# Side-chain swaps in a minibinder against an Amycolatopsis XRE family regulator

The binder covers a mixed surface on an XRE family transcriptional regulator from Amycolatopsis: an aromatic patch, a helix bearing glutamates, and a neighbouring stretch where hydrophobic side chains lie beside an arginine.

Target sequence: MSRLSVEAQLVELGKILVAARVERGLTQGELGDALGYTQPNISKMERGKTRIHPHLLDKWITVLEIDSAEAERMRRYNLAARADRVWNARRLAASPAWFHPVFEAEQEAAIVLKWTGERISGMLQTEDYMMEQFQAYGRTDVTDAVHERKLRAKLLDDHPERTYKFILSESAVHRLTRAQTDNPYVALGQVRHLLNLARNYPAATIRFVPFAGGPLHVGPDFTILQFVNSALDRSFAETSNGVQSFLNDTETYETDLQSWESLSSVALSAEESAILLEEAEADLLSTRPPAGRGPGKPLR

Starting binder, 69 residues in three helices: MTKTEQQVSEFDDRLQVMSFLDAKDNGKLTEEEVQFLREHFEGLGYIFDNPGTREFIKKQIKELANDFV

Co-folded model of the target and the binder:
Amino acid sequence: MSRLSVEAQLVELGKILVAARVERGLTQGELGDALGYTQPNISKMERGKTRIHPHLLDKWITVLEIDSAEAERMRRYNLAARADRVWNARRLAASPAWFHPVFEAEQEAAIVLKWTGERISGMLQTEDYMMEQFQAYGRTDVTDAVHERKLRAKLLDDHPERTYKFILSESAVHRLTRAQTDNPYVALGQVRHLLNLARNYPAATIRFVPFAGGPLHVGPDFTILQFVNSALDRSFAETSNGVQSFLNDTETYETDLQSWESLSSVALSAEESAILLEEAEADLLSTRPPAGRGPGKPLR
Amino acid sequence: MTKTEQQVSEFDDRLQVMSFLDAKDNGKLTEEEVQFLREHFEGLGYIFDNPGTREFIKKQIKELANDFV
Repeated sequence: MSRLSVEAQLVELGKILVAARVERGLTQGELGDALGYTQPNISKMERGKTRIHPHLLDKWITVLEIDSAEAERMRRYNLAARADRVWNARRLAASPAWFHPVFEAEQEAAIVLKWTGERISGMLQTEDYMMEQFQAYGRTDVTDAVHERKLRAKLLDDHPERTYKFILSESAVHRLTRAQTDNPYVALGQVRHLLNLARNYPAATIRFVPFAGGPLHVGPDFTILQFVNSALDRSFAETSNGVQSFLNDTETYETDLQSWESLSSVALSAEESAILLEEAEADLLSTRPPAGRGPGKPLR
Repeated sequence: MTKTEQQVSEFDDRLQVMSFLDAKDNGKLTEEEVQFLREHFEGLGYIFDNPGTREFIKKQIKELANDFV
């Protein structure tokens, strides 16, 4: 399914170039003089360490009198190496969401570890909370975004045999209970949903890092995916709005795992975390004005 | 390439193919992007043109994820 690596294709091109130069009896320096390049430049290109501009490759073919069949092979190798580089640059700079198969990987993980510092993890969000969050960000595709988020949340229902561990900062709870909002029932519904998950979903554990646990030195929100085949273990970062994620390399995975262990060492137990949520529910109920059919009469 | 390295490469390739398939099937790719993918990913044109390959690829992903190292 994948193409040969850029390095492999450049190495093959380089071998052809070396053979042609040697057949003509030229040193790298002499060839460089003919092409307008230094001997070190020629050496790098012949070793497959850098790509060759098409106009330079044409001059190279002319100077070495390379036959048309071999020249076509050389051009194909060089084109493939250049196309792959352009694709990689587009992937890094302006990658479309479909180029990062995060959801496909989540669907197969045996253990999912999620850290979210200031917000409720997307998998734990109610639909009302999703709507309010996306509208606050000015999203015009809210229905599609909610649908995509709900597909990820269904993994909790569809795979009860898996282990899901969520750690959040207690600040995420305080953003619910202390927010000045026109729609305080959204916060209450969200807290109740977390309590329902904590009580009724034994495959899912929700824990909070308390402020009393001290300063945190963790990076952005992240997810760790661990598989039965542990060679496939990986992580990815979550954006603050959860719209875009990138798969992390092995070194970043190890850092994310170390961060998870540190968070785990200071987080409240699942039972203590449920108590925090019960207190948040009580706070929301005690400060909520009665739902009115109309204001009461002020006089008399 | 070790067996482990091969499994990681195959898993990543299969995940990527599924993402391309999902994007194509949901109308998220331009004609230009479809053509680029066909030209630069070996076998992807066949996969795009043969609907039964989706289930086969899903099976391969699941098998790789659940194999013991």

At the start, the binder's first helix sets Phe11 against target Phe227, Leu232 and Arg234, and Leu15 against target Pro101, Glu104 and Ala105. Its third helix reaches target Glu108 and Asn229. All structures and outcomes here are computed, and none has been measured. Each candidate is built on, and compared with, the best design so far, called the incumbent.

## Aspartate 13 to glutamate

Predicted binding is about the same, so the incumbent stays. Neither acid makes a lasting target contact from this first-helix position, although the binder shifts.

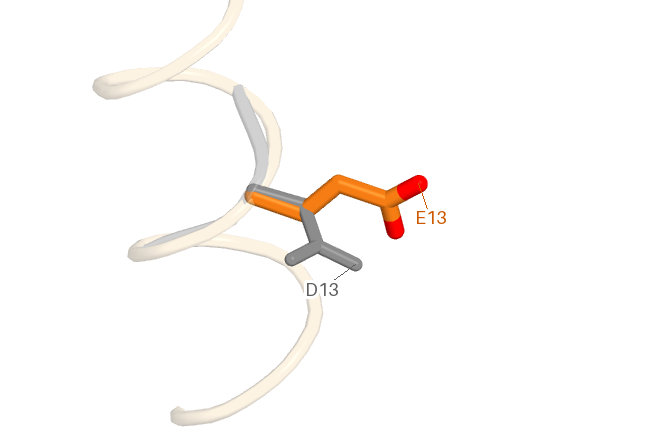
Aspartate 13 to glutamate, with the old side chain gray and the new one orange; target residues, blue in close-ups, are too distant to appear here. Each close-up shows one of several predicted models, with close polar atoms joined by dashes; the text follows the consensus of the predictions, so the two can differ.

## Glutamine 7 to tyrosine, serine 19 to valine

This candidate is predicted to bind far more weakly and is dropped. In the incumbent's first helix, Gln7 hydrogen-bonds to target Asn229, and Ser19 to the backbone of target Trp98. Valine cannot replace serine's bond, and tyrosine may fit poorly, but the candidate has no reliable placement in which to check either idea.

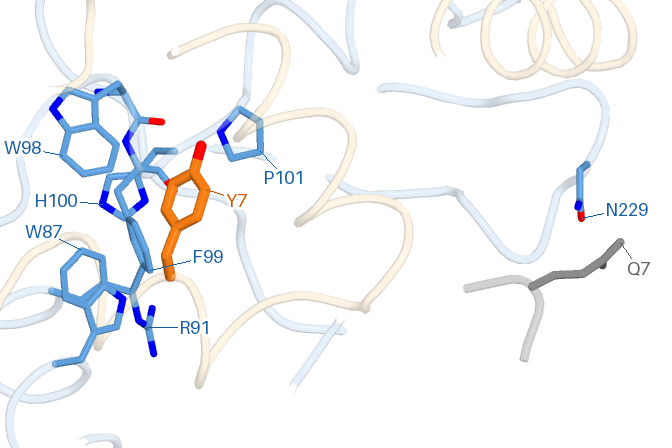
Glutamine 7 to tyrosine, overlaid on the earlier pose, with target residues including Asn229 and Trp98.

## Phenylalanine 11 to aspartate, valine 17 to tyrosine

The pair is predicted to bind much more weakly, and the incumbent holds. Both swaps lie in the first helix, where Val17 has no stable target contact. Replacing the Phe11 ring with a charge beside target Phe227 and Leu232 is the likelier cause, though the swaps are not separated and the new binding geometry is uncertain.

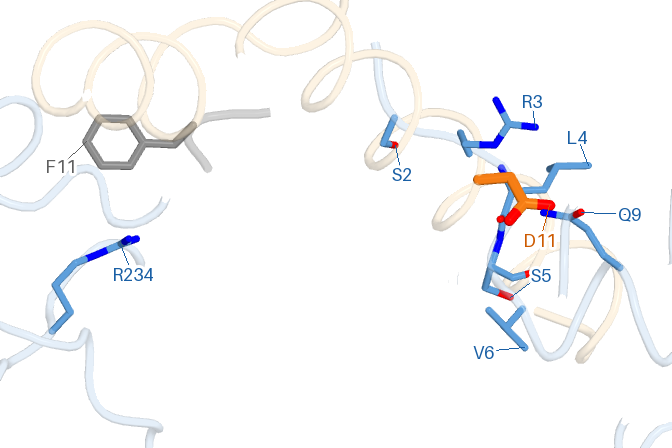
Phenylalanine 11 to aspartate, overlaid on the earlier pose, with target Arg234, Ser2 through Val6, and Gln9.

## Phenylalanine 36 to glutamate, isoleucine 47 to aspartate

With these swaps the binder is predicted to bind more tightly, and both carry forward. Neither old side chain engages the target steadily. Glu36, in the second helix, now grazes target Arg91, while Asp47, in the following loop, has no regular partner. The binder shifts, and its Ile61 leaves target Glu108. An acid near arginine is plausible, but these contacts do little to explain the gain.

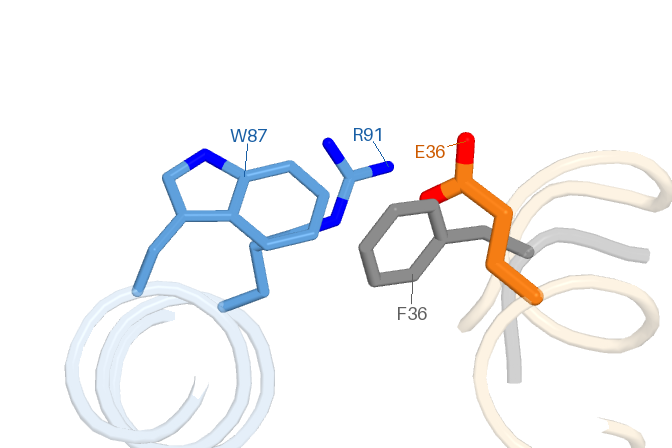
Phenylalanine 36 to glutamate, with target Trp87 and Arg91.

## Glutamine 6 to histidine, methionine 18 to glutamate, glutamate 33 to tyrosine

Far weaker binding is predicted, and all three are discarded. In the incumbent, first-helix Gln6 and Met18 rest on target His55 and Glu104 respectively, and second-helix Glu33 brushes target Arg91. The candidate cannot be placed with confidence. Repulsion between its Glu18 and target Glu104 is one possible reason.

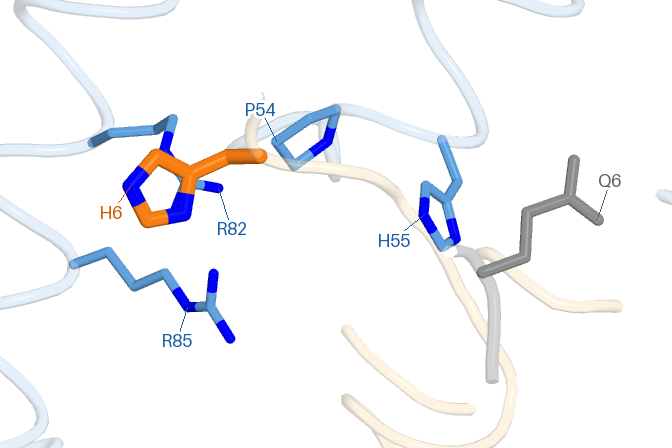
Glutamine 6 to histidine, overlaid on the earlier pose, with target Pro54, His55, Arg82 and Arg85.

## Phenylalanine 11 to leucine, glutamine 16 to methionine

The candidate is predicted to bind far more weakly and is set aside. It finds no dependable position on the target. Binder Gln16 only skims target Leu92 in the incumbent, whereas Phe11 sits against target Phe227, Leu232 and Arg234. Leucine may be too small to replace that ring, though methionine could share the blame.

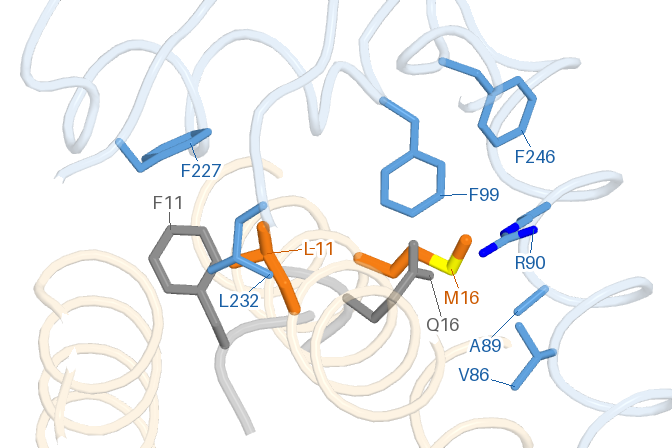
Glutamine 16 to methionine and phenylalanine 11 to leucine, with target residues including Phe99, Phe227 and Leu232.

## Leucine 37 to tyrosine, lysine 58 to arginine

The prediction is essentially unchanged, and neither swap is kept. Unlike the leucine it replaces, second-helix Tyr37 lies against target Leu92 and Phe99 and hydrogen-bonds to Ser95. Third-helix Arg58 turns a glancing contact with target Glu104 into a salt bridge as the pose shifts. Added contacts alone do not guarantee tighter predicted binding.

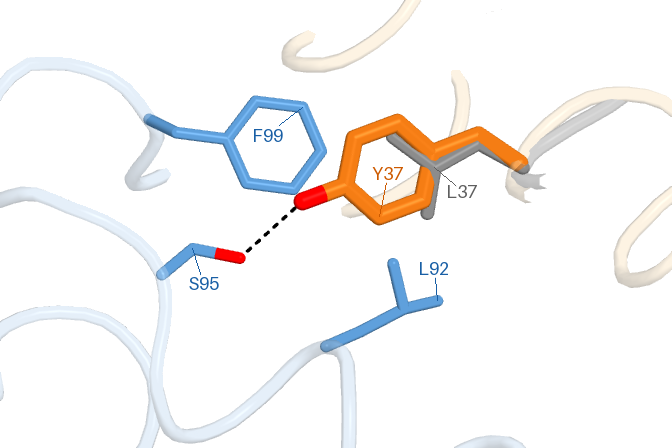
Leucine 37 to tyrosine, with target Leu92, Ser95 and Phe99.

## Glutamine 7 to isoleucine, histidine 40 to phenylalanine

This pair is predicted to bind much more weakly, leaving the incumbent in place. Isoleucine cannot make the hydrogen bond from binder Gln7 to target Asn229. Second-helix His40 lightly touches target Thr50, Arg51 and Asn88, a polar setting that may disfavor phenylalanine. With no trustworthy pose, both explanations remain guesses.

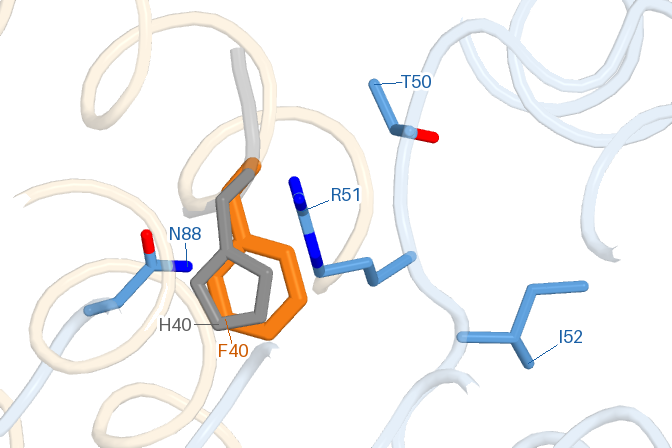
Histidine 40 to phenylalanine, overlaid on the earlier pose, with target Thr50, Arg51, Ile52 and Asn88.

## Aspartate 22 to arginine

The candidate is predicted to bind more tightly and becomes the incumbent. First-helix Asp22 holds a negative charge near target Glu104. Arginine instead forms salt bridges with target Glu104 and Glu148 and lies against Phe103. As the binder shifts, its Ile61 and Lys62 make a packing contact and a salt bridge with target Glu108. The gain belongs to this one swap, probably because it turns repulsion into attraction.

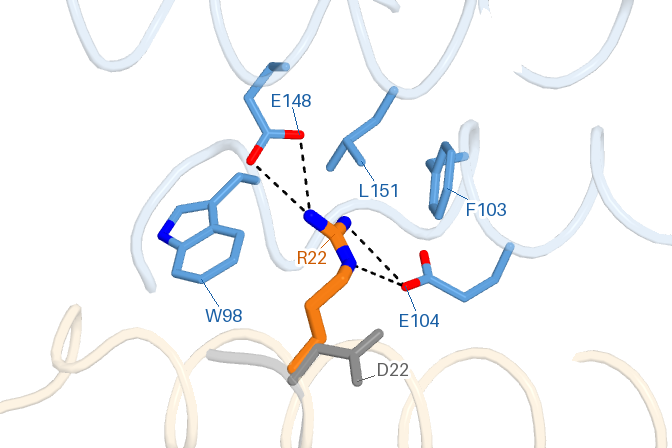
Aspartate 22 to arginine, with target residues including Phe103, Glu104 and Glu148.

## Aspartate 13 to glutamate, arginine 14 to tyrosine, aspartate 67 to leucine

Tighter binding is predicted, and all three carry forward. Two idle first-helix positions gain partners: Glu13 forms a salt bridge with target Arg82, and Tyr14 both rests on and hydrogen-bonds to target His53. In the binder's tail, Leu67 settles against target Asn229, which aspartate only grazes. The shifted second helix adds backbone hydrogen bonds to target Arg85 and Thr50. No swap can take sole credit, and Glu13 alone makes no clear difference in the starting design.

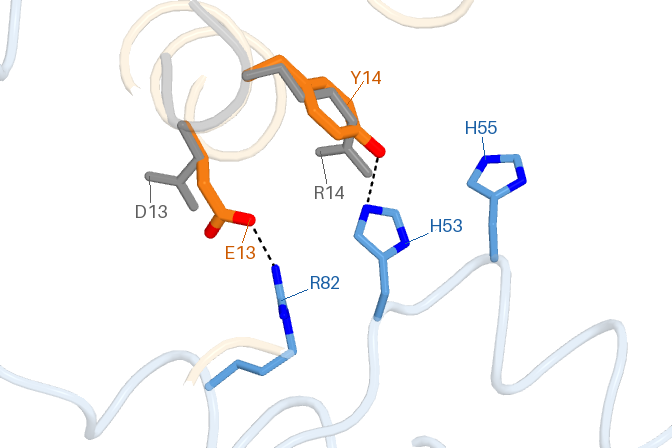
Arginine 14 to tyrosine and aspartate 13 to glutamate, with target His53, His55 and Arg82.

## Phenylalanine 11 to leucine, leucine 15 to arginine

The result is predicted to bind far more weakly and is rejected. Binder Leu11 keeps target Leu232 but loses Phe227 and Arg234. One helical turn along, Arg15 retains leucine's contacts and pairs with target Glu108, yet brings positive charge near target Arg234. Lost packing and repulsion may together outweigh the new salt bridge.

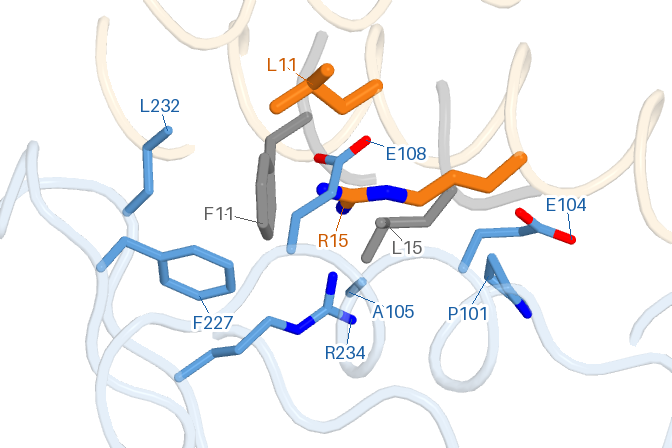
Leucine 15 to arginine and phenylalanine 11 to leucine, with target residues including Glu108, Phe227, Leu232 and Arg234.

## Phenylalanine 20 to leucine, arginine 22 to aspartate

This candidate is predicted to bind more weakly, so the incumbent remains. First-helix Leu20 trades a faint contact with target Trp98 for packing against Phe99. Binder Asp22 gives up arginine's salt bridges and again faces target Glu104. The earlier single swap at position 22 suggests that this reversal drives the loss.

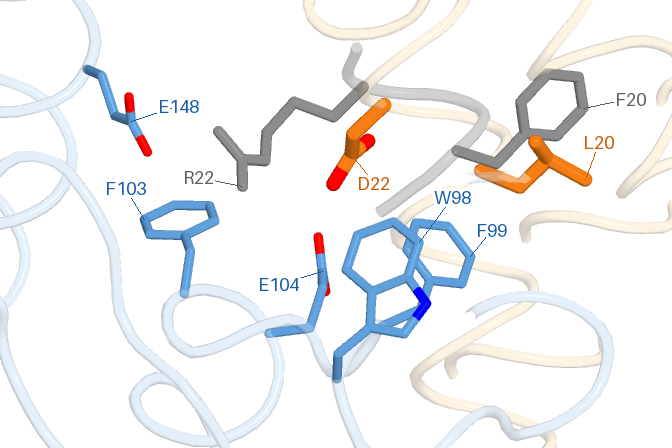
Arginine 22 to aspartate and phenylalanine 20 to leucine, with target Trp98, Phe99, Phe103, Glu104 and Glu148.

## Phenylalanine 56 to isoleucine

Predicted binding holds about level, and the swap is not adopted. Third-helix Phe56 lies against target His53 and His55, whereas isoleucine just reaches target Gly36. The ring's contacts appear dispensable here.

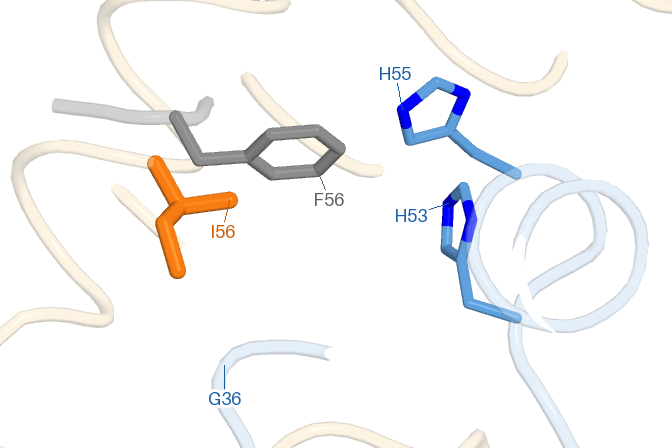
Phenylalanine 56 to isoleucine, with target Gly36, His53 and His55.

## Serine 19 to asparagine

The candidate is predicted to bind about as tightly as the incumbent, so serine stays. Binder Ser19 nestles against target Trp98 and Pro101. Asparagine hydrogen-bonds to the backbone of target Trp98 and Phe99 and touches Pro101 and Glu104. Those bonds may merely repay the cost of removing an amide from water.

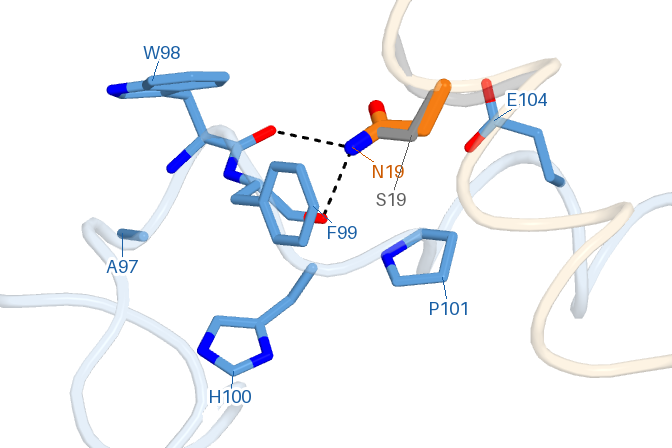
Serine 19 to asparagine, with target residues including Trp98, Phe99, Pro101 and Glu104.

## The final incumbent

The best design carries Glu13, Tyr14, Arg22, Glu36, Asp47 and Leu67. It is predicted to bind far more tightly than the start, with a confidently modelled interface.

Final sequence: MTKTEQQVSEFDEYLQVMSFLRAKDNGKLTEEEVQELREHFEGLGYDFDNPGTREFIKKQIKELANLFV

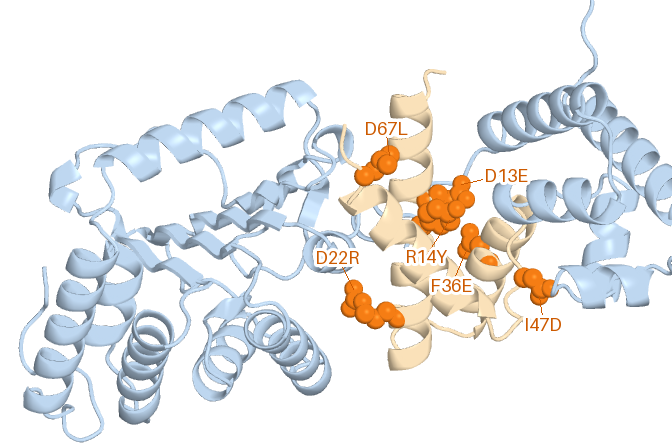
The whole final complex, with the target pale blue, the binder pale orange and side chains that differ from the start as orange spheres.

## What this target wants from a binder

The predictions favor a first helix with a hydrophobic centre: Phe11 against target Phe227 and Leu232, and Leu15 against target Pro101 and Ala105. Around it they favor complementary charges, most clearly binder Arg22 beside target Glu104 and Glu148. The final model also pairs binder Asp12, Glu13, Glu36 and Lys62 with target Arg234, Arg82, Arg91 and Glu108, respectively.

Other preferences rest on grouped swaps: tyrosine at binder position 14 for target His53, leucine at 67 for target Asn229, and aspartate at 47, which ends up hydrogen-bonded to target Thr38 and Asn41. Binder positions 19, 37, 56 and 58 tolerate some change.

The predictions argue against an acid facing target Glu104 and, less directly, against positive charge near target Arg234. Every candidate that replaces binder Phe11 or Gln7 is predicted to bind far more weakly, though always with a second swap present, so keeping the ring at 11 and the amide at 7 is the safer choice.